Designing a minibinder against a carboxypeptidase regulatory-like domain

This site posed a problem of mixed chemistry: a helical binder had to cover exposed hydrophobic side chains on loops and strands while accommodating both acidic and basic neighbors. The target was a carboxypeptidase regulatory-like domain-containing protein from Planctomycetia, possibly just one domain of it. All structures and outcomes here were computed, and none was measured.

Target sequence: MRSRCCRPRAASLGLVFGVLLFSGCGGTLDNTTHVSGTVTFDGKPLPAGMIVFEPDPAKGNRGQQGHADIKDGRFDTRSSGKGVAIGPQVVRITGGDGANPEPFTPFGKLLFEEHTVRLDVSKEPSAFQLDVPSPKHKKK

Starting binder: NIKDKIQKILREIIKEIILEILLILYKRLGGGDDDDTLKQIKYAAEYYTYKLDRYIWRFLNDLD

The predicted pose of the binder on its target:
């Protein structure tokens, strides 16, 4: 039954046509690069996680969002094939201990709540060293 | 910047679907409802959503 036929009819069709007709924002493709680097948690390489680079809209940046898997404290967006926009970024980091990854815990046990960092991505491919401070005090 | 808007909408829809599936499966396996476990399931849903997100992005770019 779930054919949800018509209520947001424009949303479904508009998505496809919008991609085809209004892909004129290619400027972000000219201003994209790949980033790599290391992520540490409490001074140790983050065993498993994911890093997401989102153009910072508060600074007027626009463009495609990039992401990469973190393995043994290292990430490289070239592995995902999707580059990141150049300019100010809001970077979100999620990570776990990498032990016994399961469908509900793909990074193993989470080590911290999502960590957000603001940084600038330059045109030149660059390596970032990011450190997530341990959550020192929280009840839950 | 229509591609980004379309992808964000799809990402939200897919995330909600994945989250609901994970919650249903977690409860069927006898999982608890403590706050830390529910938070892990939300992050897992985001993880799977982003894994699909790069395939969706490549697909959208191939339509050009």
């Amino acid at each position: 039954m779930r054919s949800r036929c018509c209520r947001p009819r424009a949303a479904s069709l508009g998505l496809v046509f919008g991609v085809l007709l209004f892909s004129g924002c290619g400027g972000t493709l000219d201003n994209t690069t790949h980033v790599s680097g290391t992520v540490t948690f409490d001074g140790k390489p983050l065993p498993a996680g994911m890093i997401v680079f989102e153009p910072d809209p508060a600074k007027g940046n626009r463009g495609q969002q990039g992401h990469a898997d973190i393995k043994d404290g290292r990430f490289d967006t070239r592995s995902s094939g999707k580059g990141v926009a150049i300019g100010p970024q809001v970077v979100r980091i999620t990570g776990g201990d990498g032990a016994n990854p399961e469908p509900f815990t793909p990074f193993g046990k989470l080590l911290f709540e999502e960590h957000t960092v603001r940084l600038d991505v330059s045109k030149e491919p660059s390596a970032f060293q990011l450190d997530v401070p341990s959550p020192k005090h929280k009840k839950k | 910047n229509i591609k980004d808007k379309i992808q964000k909408i799809l990402r939200e829809i897919i995330k909600e679907i994945i989250l609901e599936i994970l919650l249903i499966l977690y409860k069927r396996l006898g999982g608890g409802d403590d706050d830390d476990t529910l938070k892990q399931i939300k992050y897992a849903a985001e993880y799977y959503t982003y894994k699909l997100d790069r395939y969706i992005w490549r697909f959208l770019n191939d339509l050009d």

The 64-residue binder had two helices. Each step applied mutations to the baseline, the best design so far. Mutated residues always belong to the binder, and their partners are marked as the target's.

Step 1. K8R and I41L changed residues that grazed target E54 and F104, respectively, while W57E replaced a ring resting on target K82. The design scored above the start and became the baseline. In a shifted pose, R8 hydrogen-bonded to the target's G63 backbone, L41 packed against its F104, and E57 formed a salt bridge with its K82. Any of these could have helped.

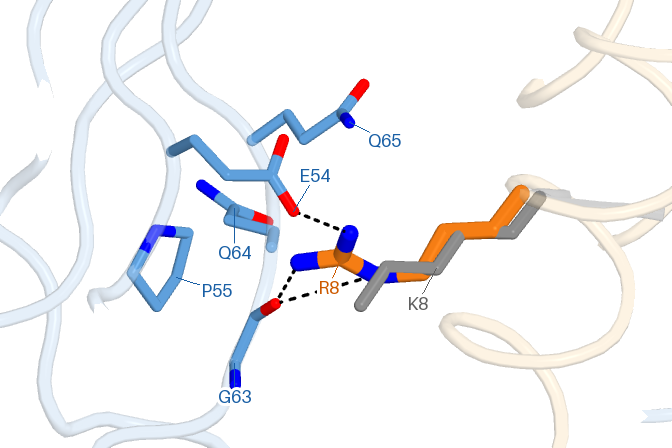
K8R near target E54, G63 and Q65, with the old side chain gray, the new one orange and target residues blue. Dashes in these pictures mark polar contacts in a single prediction; the text counts only contacts that most of the models share.

Step 2. R11N altered a hydrogen bond partner of target Q65, K39A removed a salt bridge to target E113, and E46V replaced an acid near target M50, R92 and E114. The result scored level with the baseline, which stayed. N11 kept the hydrogen bond. Losing the salt bridges may have been offset by relieving repulsion between R11 and target K82, and between E46 and target E114.

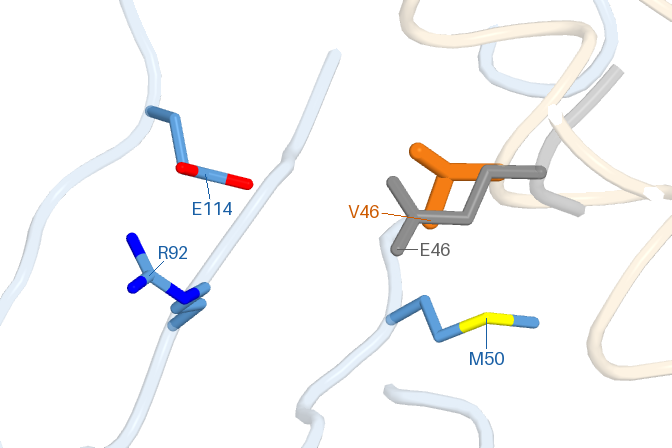
E46V beside target M50, R92 and E114.

Step 3. Q7E changed an amide hydrogen-bonded to target K82, and A44I enlarged a residue lying against target P106. This pair scored below the baseline and was dropped. E7 found no steady partner despite its favorable charge. I44 still met the proline, but L41 lost target F104, suggesting that the added bulk disturbed nearby packing.

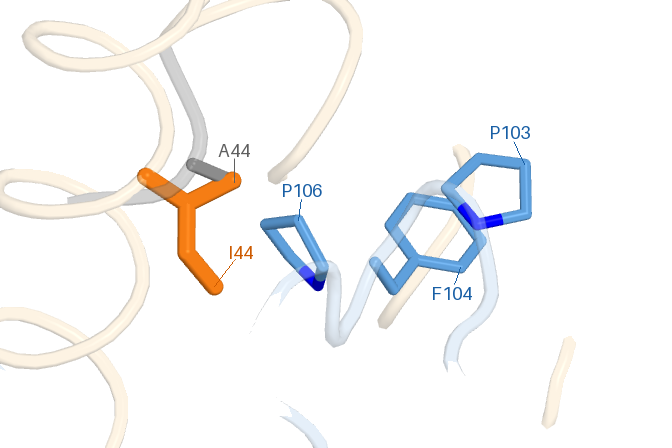
A44I beside target P103, F104 and P106.

Step 4. L29K replaced a leucine on target F104, and Y50L removed a ring that touched target M50, V52 and H67 and hydrogen-bonded to target Q65. Together they scored above the baseline and were kept. K29 still packed on the phenylalanine, presumably through its hydrocarbon stem, while L50 retained only the histidine. The contacts did not explain the gain.

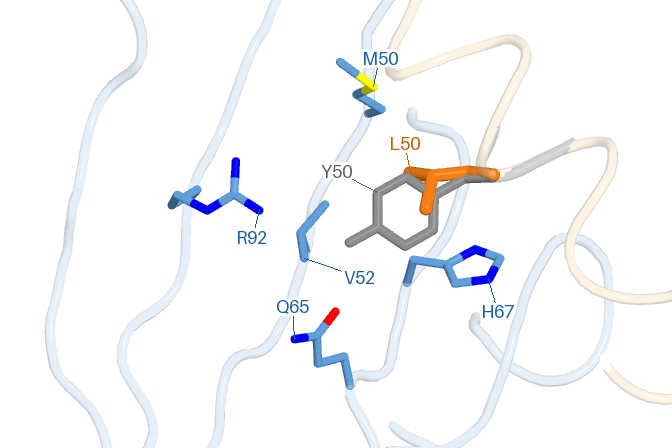
Y50L among target M50, V52, Q65 and H67.

Step 5. L22Q changed a leucine on target F104, Y47L a ring spanning target M50, P106 and F107, and D53Y an acid bonded to target H67 and K82. The variant scored far below the baseline and was discarded. No reliable pose emerged, so new contacts could not be read. Disturbing hydrophobic packing and charge pairing together was probably too much.

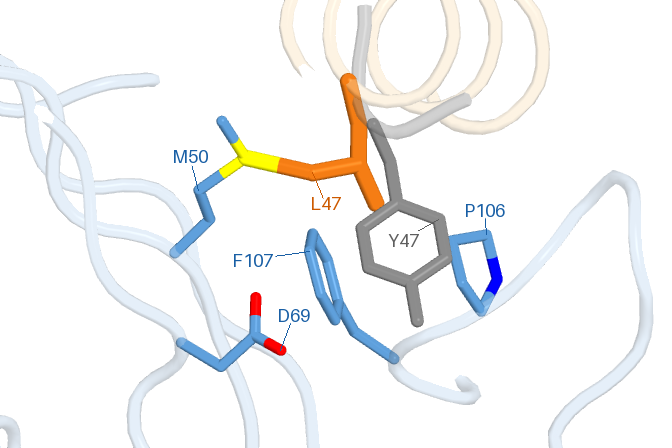
Y47L with target M50, P106 and F107.

Step 6. L22H and Y26M altered residues covering target F104, while L50Q changed the leucine against target H67. Scoring far below the baseline, this design was also rejected. Again the binder could not be placed with confidence. Both this step and the previous one made position 22 polar, hinting that it needed a hydrophobic side chain, though neither isolated it.

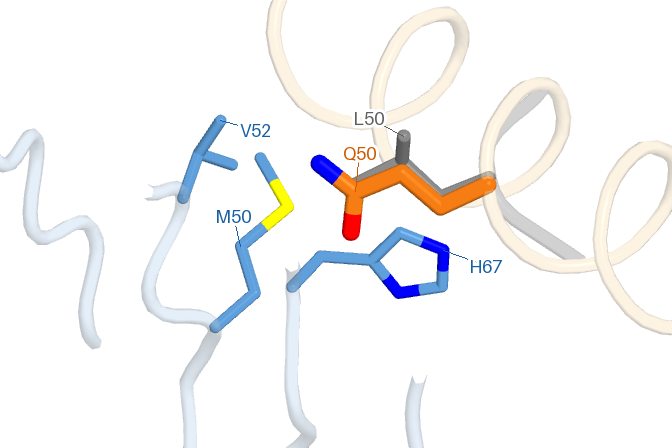
L50Q with target M50, V52 and H67.

Step 7. I9S and T37V changed residues with no steady hold on the target. The design scored about even with the baseline and was not adopted. Neither replacement gained a contact, as might be expected away from the interface.

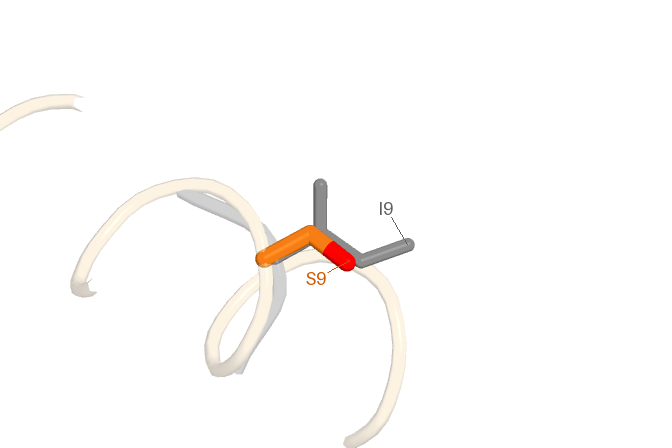
I9S, with no target residue near enough to draw.

Step 8. R8P replaced the arginine bonded to the target's G63 backbone. Y43F stripped the hydroxyl from a ring that packed on target T94, L110 and E114 and hydrogen-bonded to the latter's backbone. The pair scored below the baseline and was set aside. Both hydrogen bonds vanished, although F43 kept target T94 and L110. Proline may also have strained the first helix.

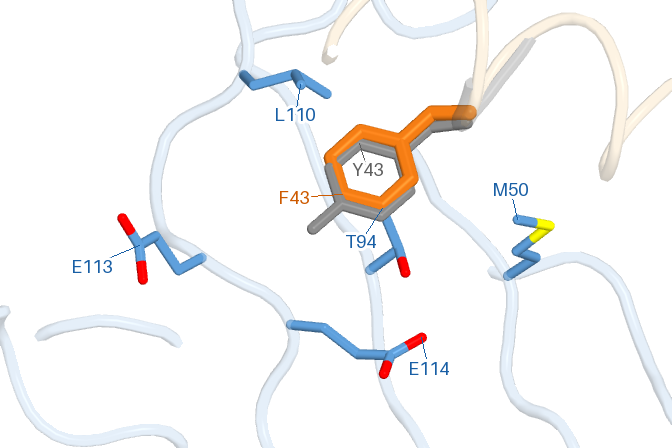
Y43F beside target T94, L110 and E114.

Step 9. L25A trimmed a contact with target F104, Q40F replaced an amide on target T105 and L110, and E46D shortened the acid paired with target R92. These scored below the baseline and were not kept. A25 still touched the phenylalanine, but F40 lost the leucine. D46 lost its salt bridge while remaining near target E114, plausibly keeping the repulsion without the compensation.

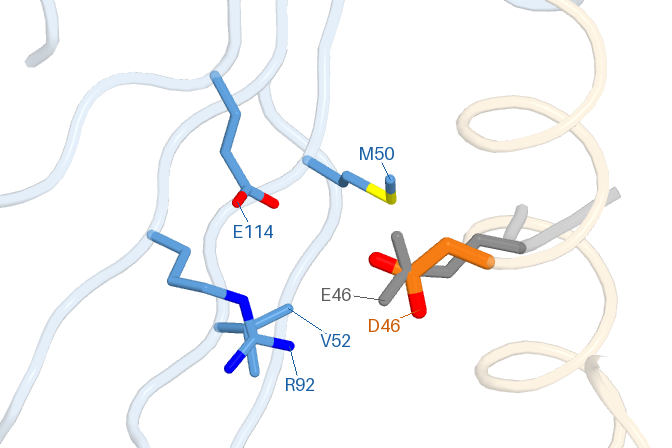
E46D with target M50, R92 and E114.

Step 10. K39E reversed the charge facing target E113, Y47H changed the ring on target M50, P106 and F107, and L50Q replaced the leucine on target H67. The baseline held, as this variant scored below it. H47 and Q50 kept their partners, while E39 traded its salt bridge for target L110. Hydrogen bonds elsewhere disappeared, suggesting that the more polar face seated less well.

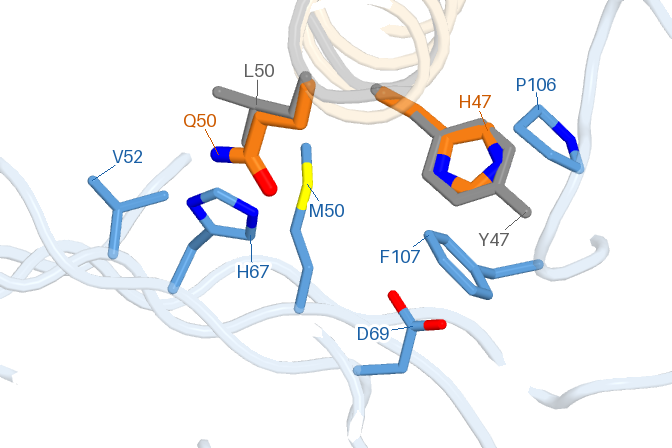
Y47H and L50Q near target M50, H67, P106 and F107.

Step 11. K29R changed a lysine on target F104, K39L removed the charge paired with target E113, and D53T replaced the acid bonded to target H67 and K82. The combination scored below the baseline and was abandoned. The pose shifted, and R29 gained a salt bridge to target E102, but T53 lost both partners. Since K39 had been replaced without net cost in step 2, D53T seemed the likelier cause.

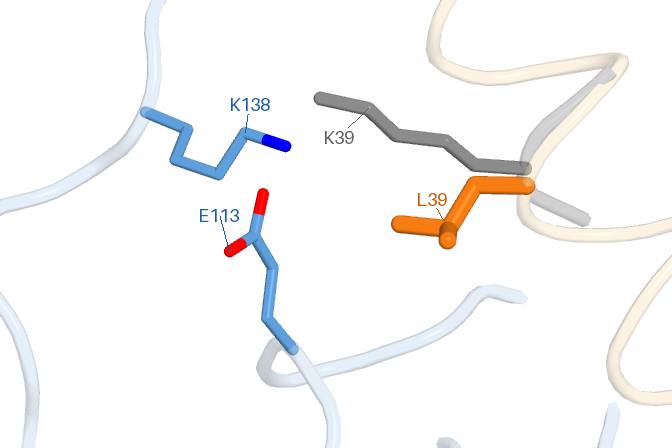
K39L near target E113 and K138.

Step 12. K5E, I14V and D33I all changed residues lacking steady target contacts. The design scored above the baseline and replaced it. E5 formed a salt bridge with target R62, and binder D4 gained contacts with target G63 and Q64. V14 and I33 stayed out of contact, so the charge reversal offered the most direct explanation, though an unproven one.

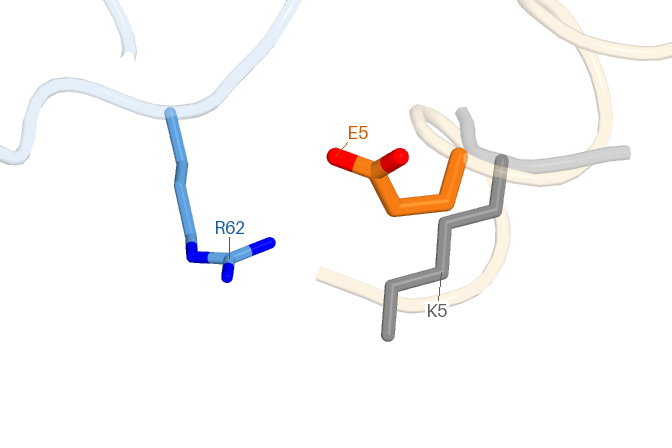
K5E beside target R62.

Step 13. L22F enlarged a residue on target F104, E46Q neutralized the partner of target R92, and E57D shortened an acid paired with target K82. This set scored below the baseline and went no further. F22 and D57 kept their partners, but Q46 lost its salt bridge. Because step 2 had tolerated that loss, crowding by F22 was also plausible, especially as L25 lost its contact with target F104.

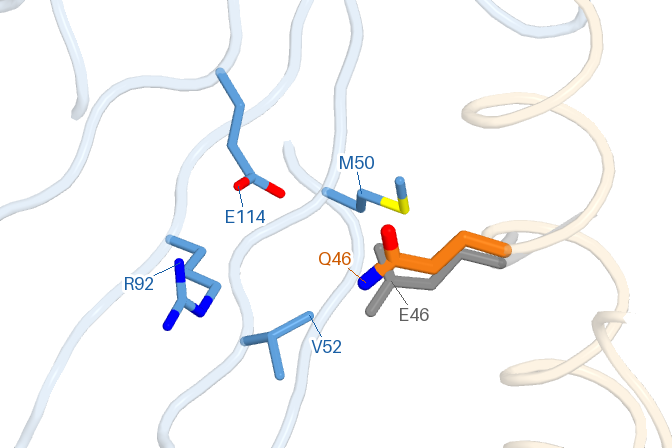
E46Q with target M50, R92 and E114.

Step 14. R11K replaced an arginine that hydrogen-bonded to target Q65 but lay near the like-charged target K82, and L25F enlarged a residue on target F104. The pair scored above the baseline and was carried forward. K11 kept a hydrogen bond without the close charge conflict, and F25 put an aromatic ring against the phenylalanine. Either reduced repulsion or fuller packing could have accounted for the gain.

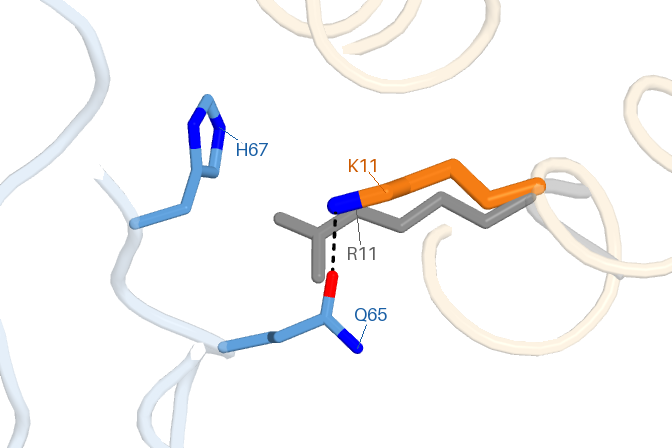
R11K near target Q65 and H67.

Step 15. E46Q neutralized the acid paired with target R92, Y48N removed a ring packed and hydrogen-bonded at target P103, and D53Y replaced the partner of target H67 and K82. The design scored far below the baseline, which was retained. The pose moved: Q46 lost its salt bridge, N48 only brushed the proline, and Y53 found no steady partner. Several anchors had probably given way together.

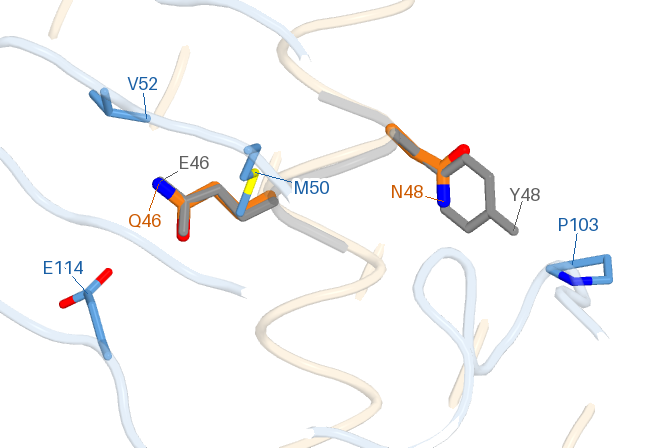
E46Q and Y48N near target M50, P103 and E114.

Step 16. Q7M removed a hydrogen bond to target K82, and K39Q removed the salt bridge to target E113. The variant scored on a par with the baseline and was not kept. M7 only skimmed the lysine and Q39 had no steady contact, suggesting that both original interactions were dispensable.

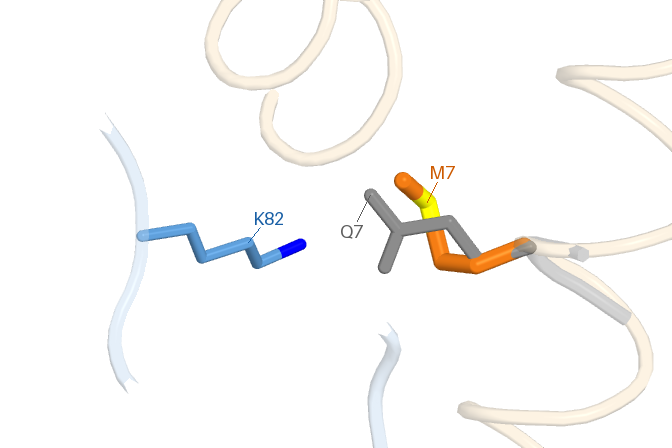
Q7M beside target K82.

The best design came from step 14 and carried the mutations of steps 1, 4, 12 and 14. It scored far above the start, with a confidently predicted interface.

Final binder: NIKDEIQRILKEIVKEIILEILLIFYKRKGGGIDDDTLKQLKYAAEYYTLKLDRYIERFLNDLD

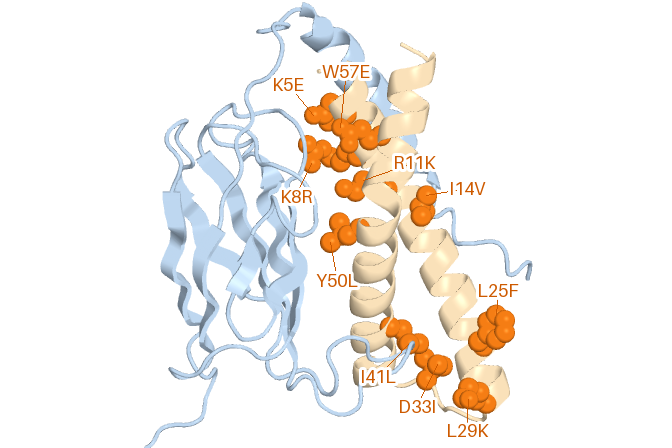
The final complex, with the target pale blue, the binder pale orange and side chains that differ from the start as orange spheres.

The predictions favored surrounding target F104 with hydrocarbon from binder L22, F25, Y26, L41 and the stem of K29. Along the second helix, they favored a small A44 against target P106, leucine at 50 against target H67, and tyrosines at 43, 47 and 48. Y47 covered target P106 and F107, while Y43 and Y48 combined packing with hydrogen bonds to the target's backbone.

Among polar positions, the predictions favored acids at binder 53 and 57 facing target K82, and hydrogen bond donors at 8 and 11 for target G63 and Q65. Glutamate at 46 reached target R92 where aspartate did not, while Q7 and K39 appeared replaceable. Designs fared worse with polar residues at 22, extra bulk at 44, proline at 8, or the loss of Y43, Y47, Y48 or D53. Because mutations always came in groups, these preferences remained inferences about individual positions.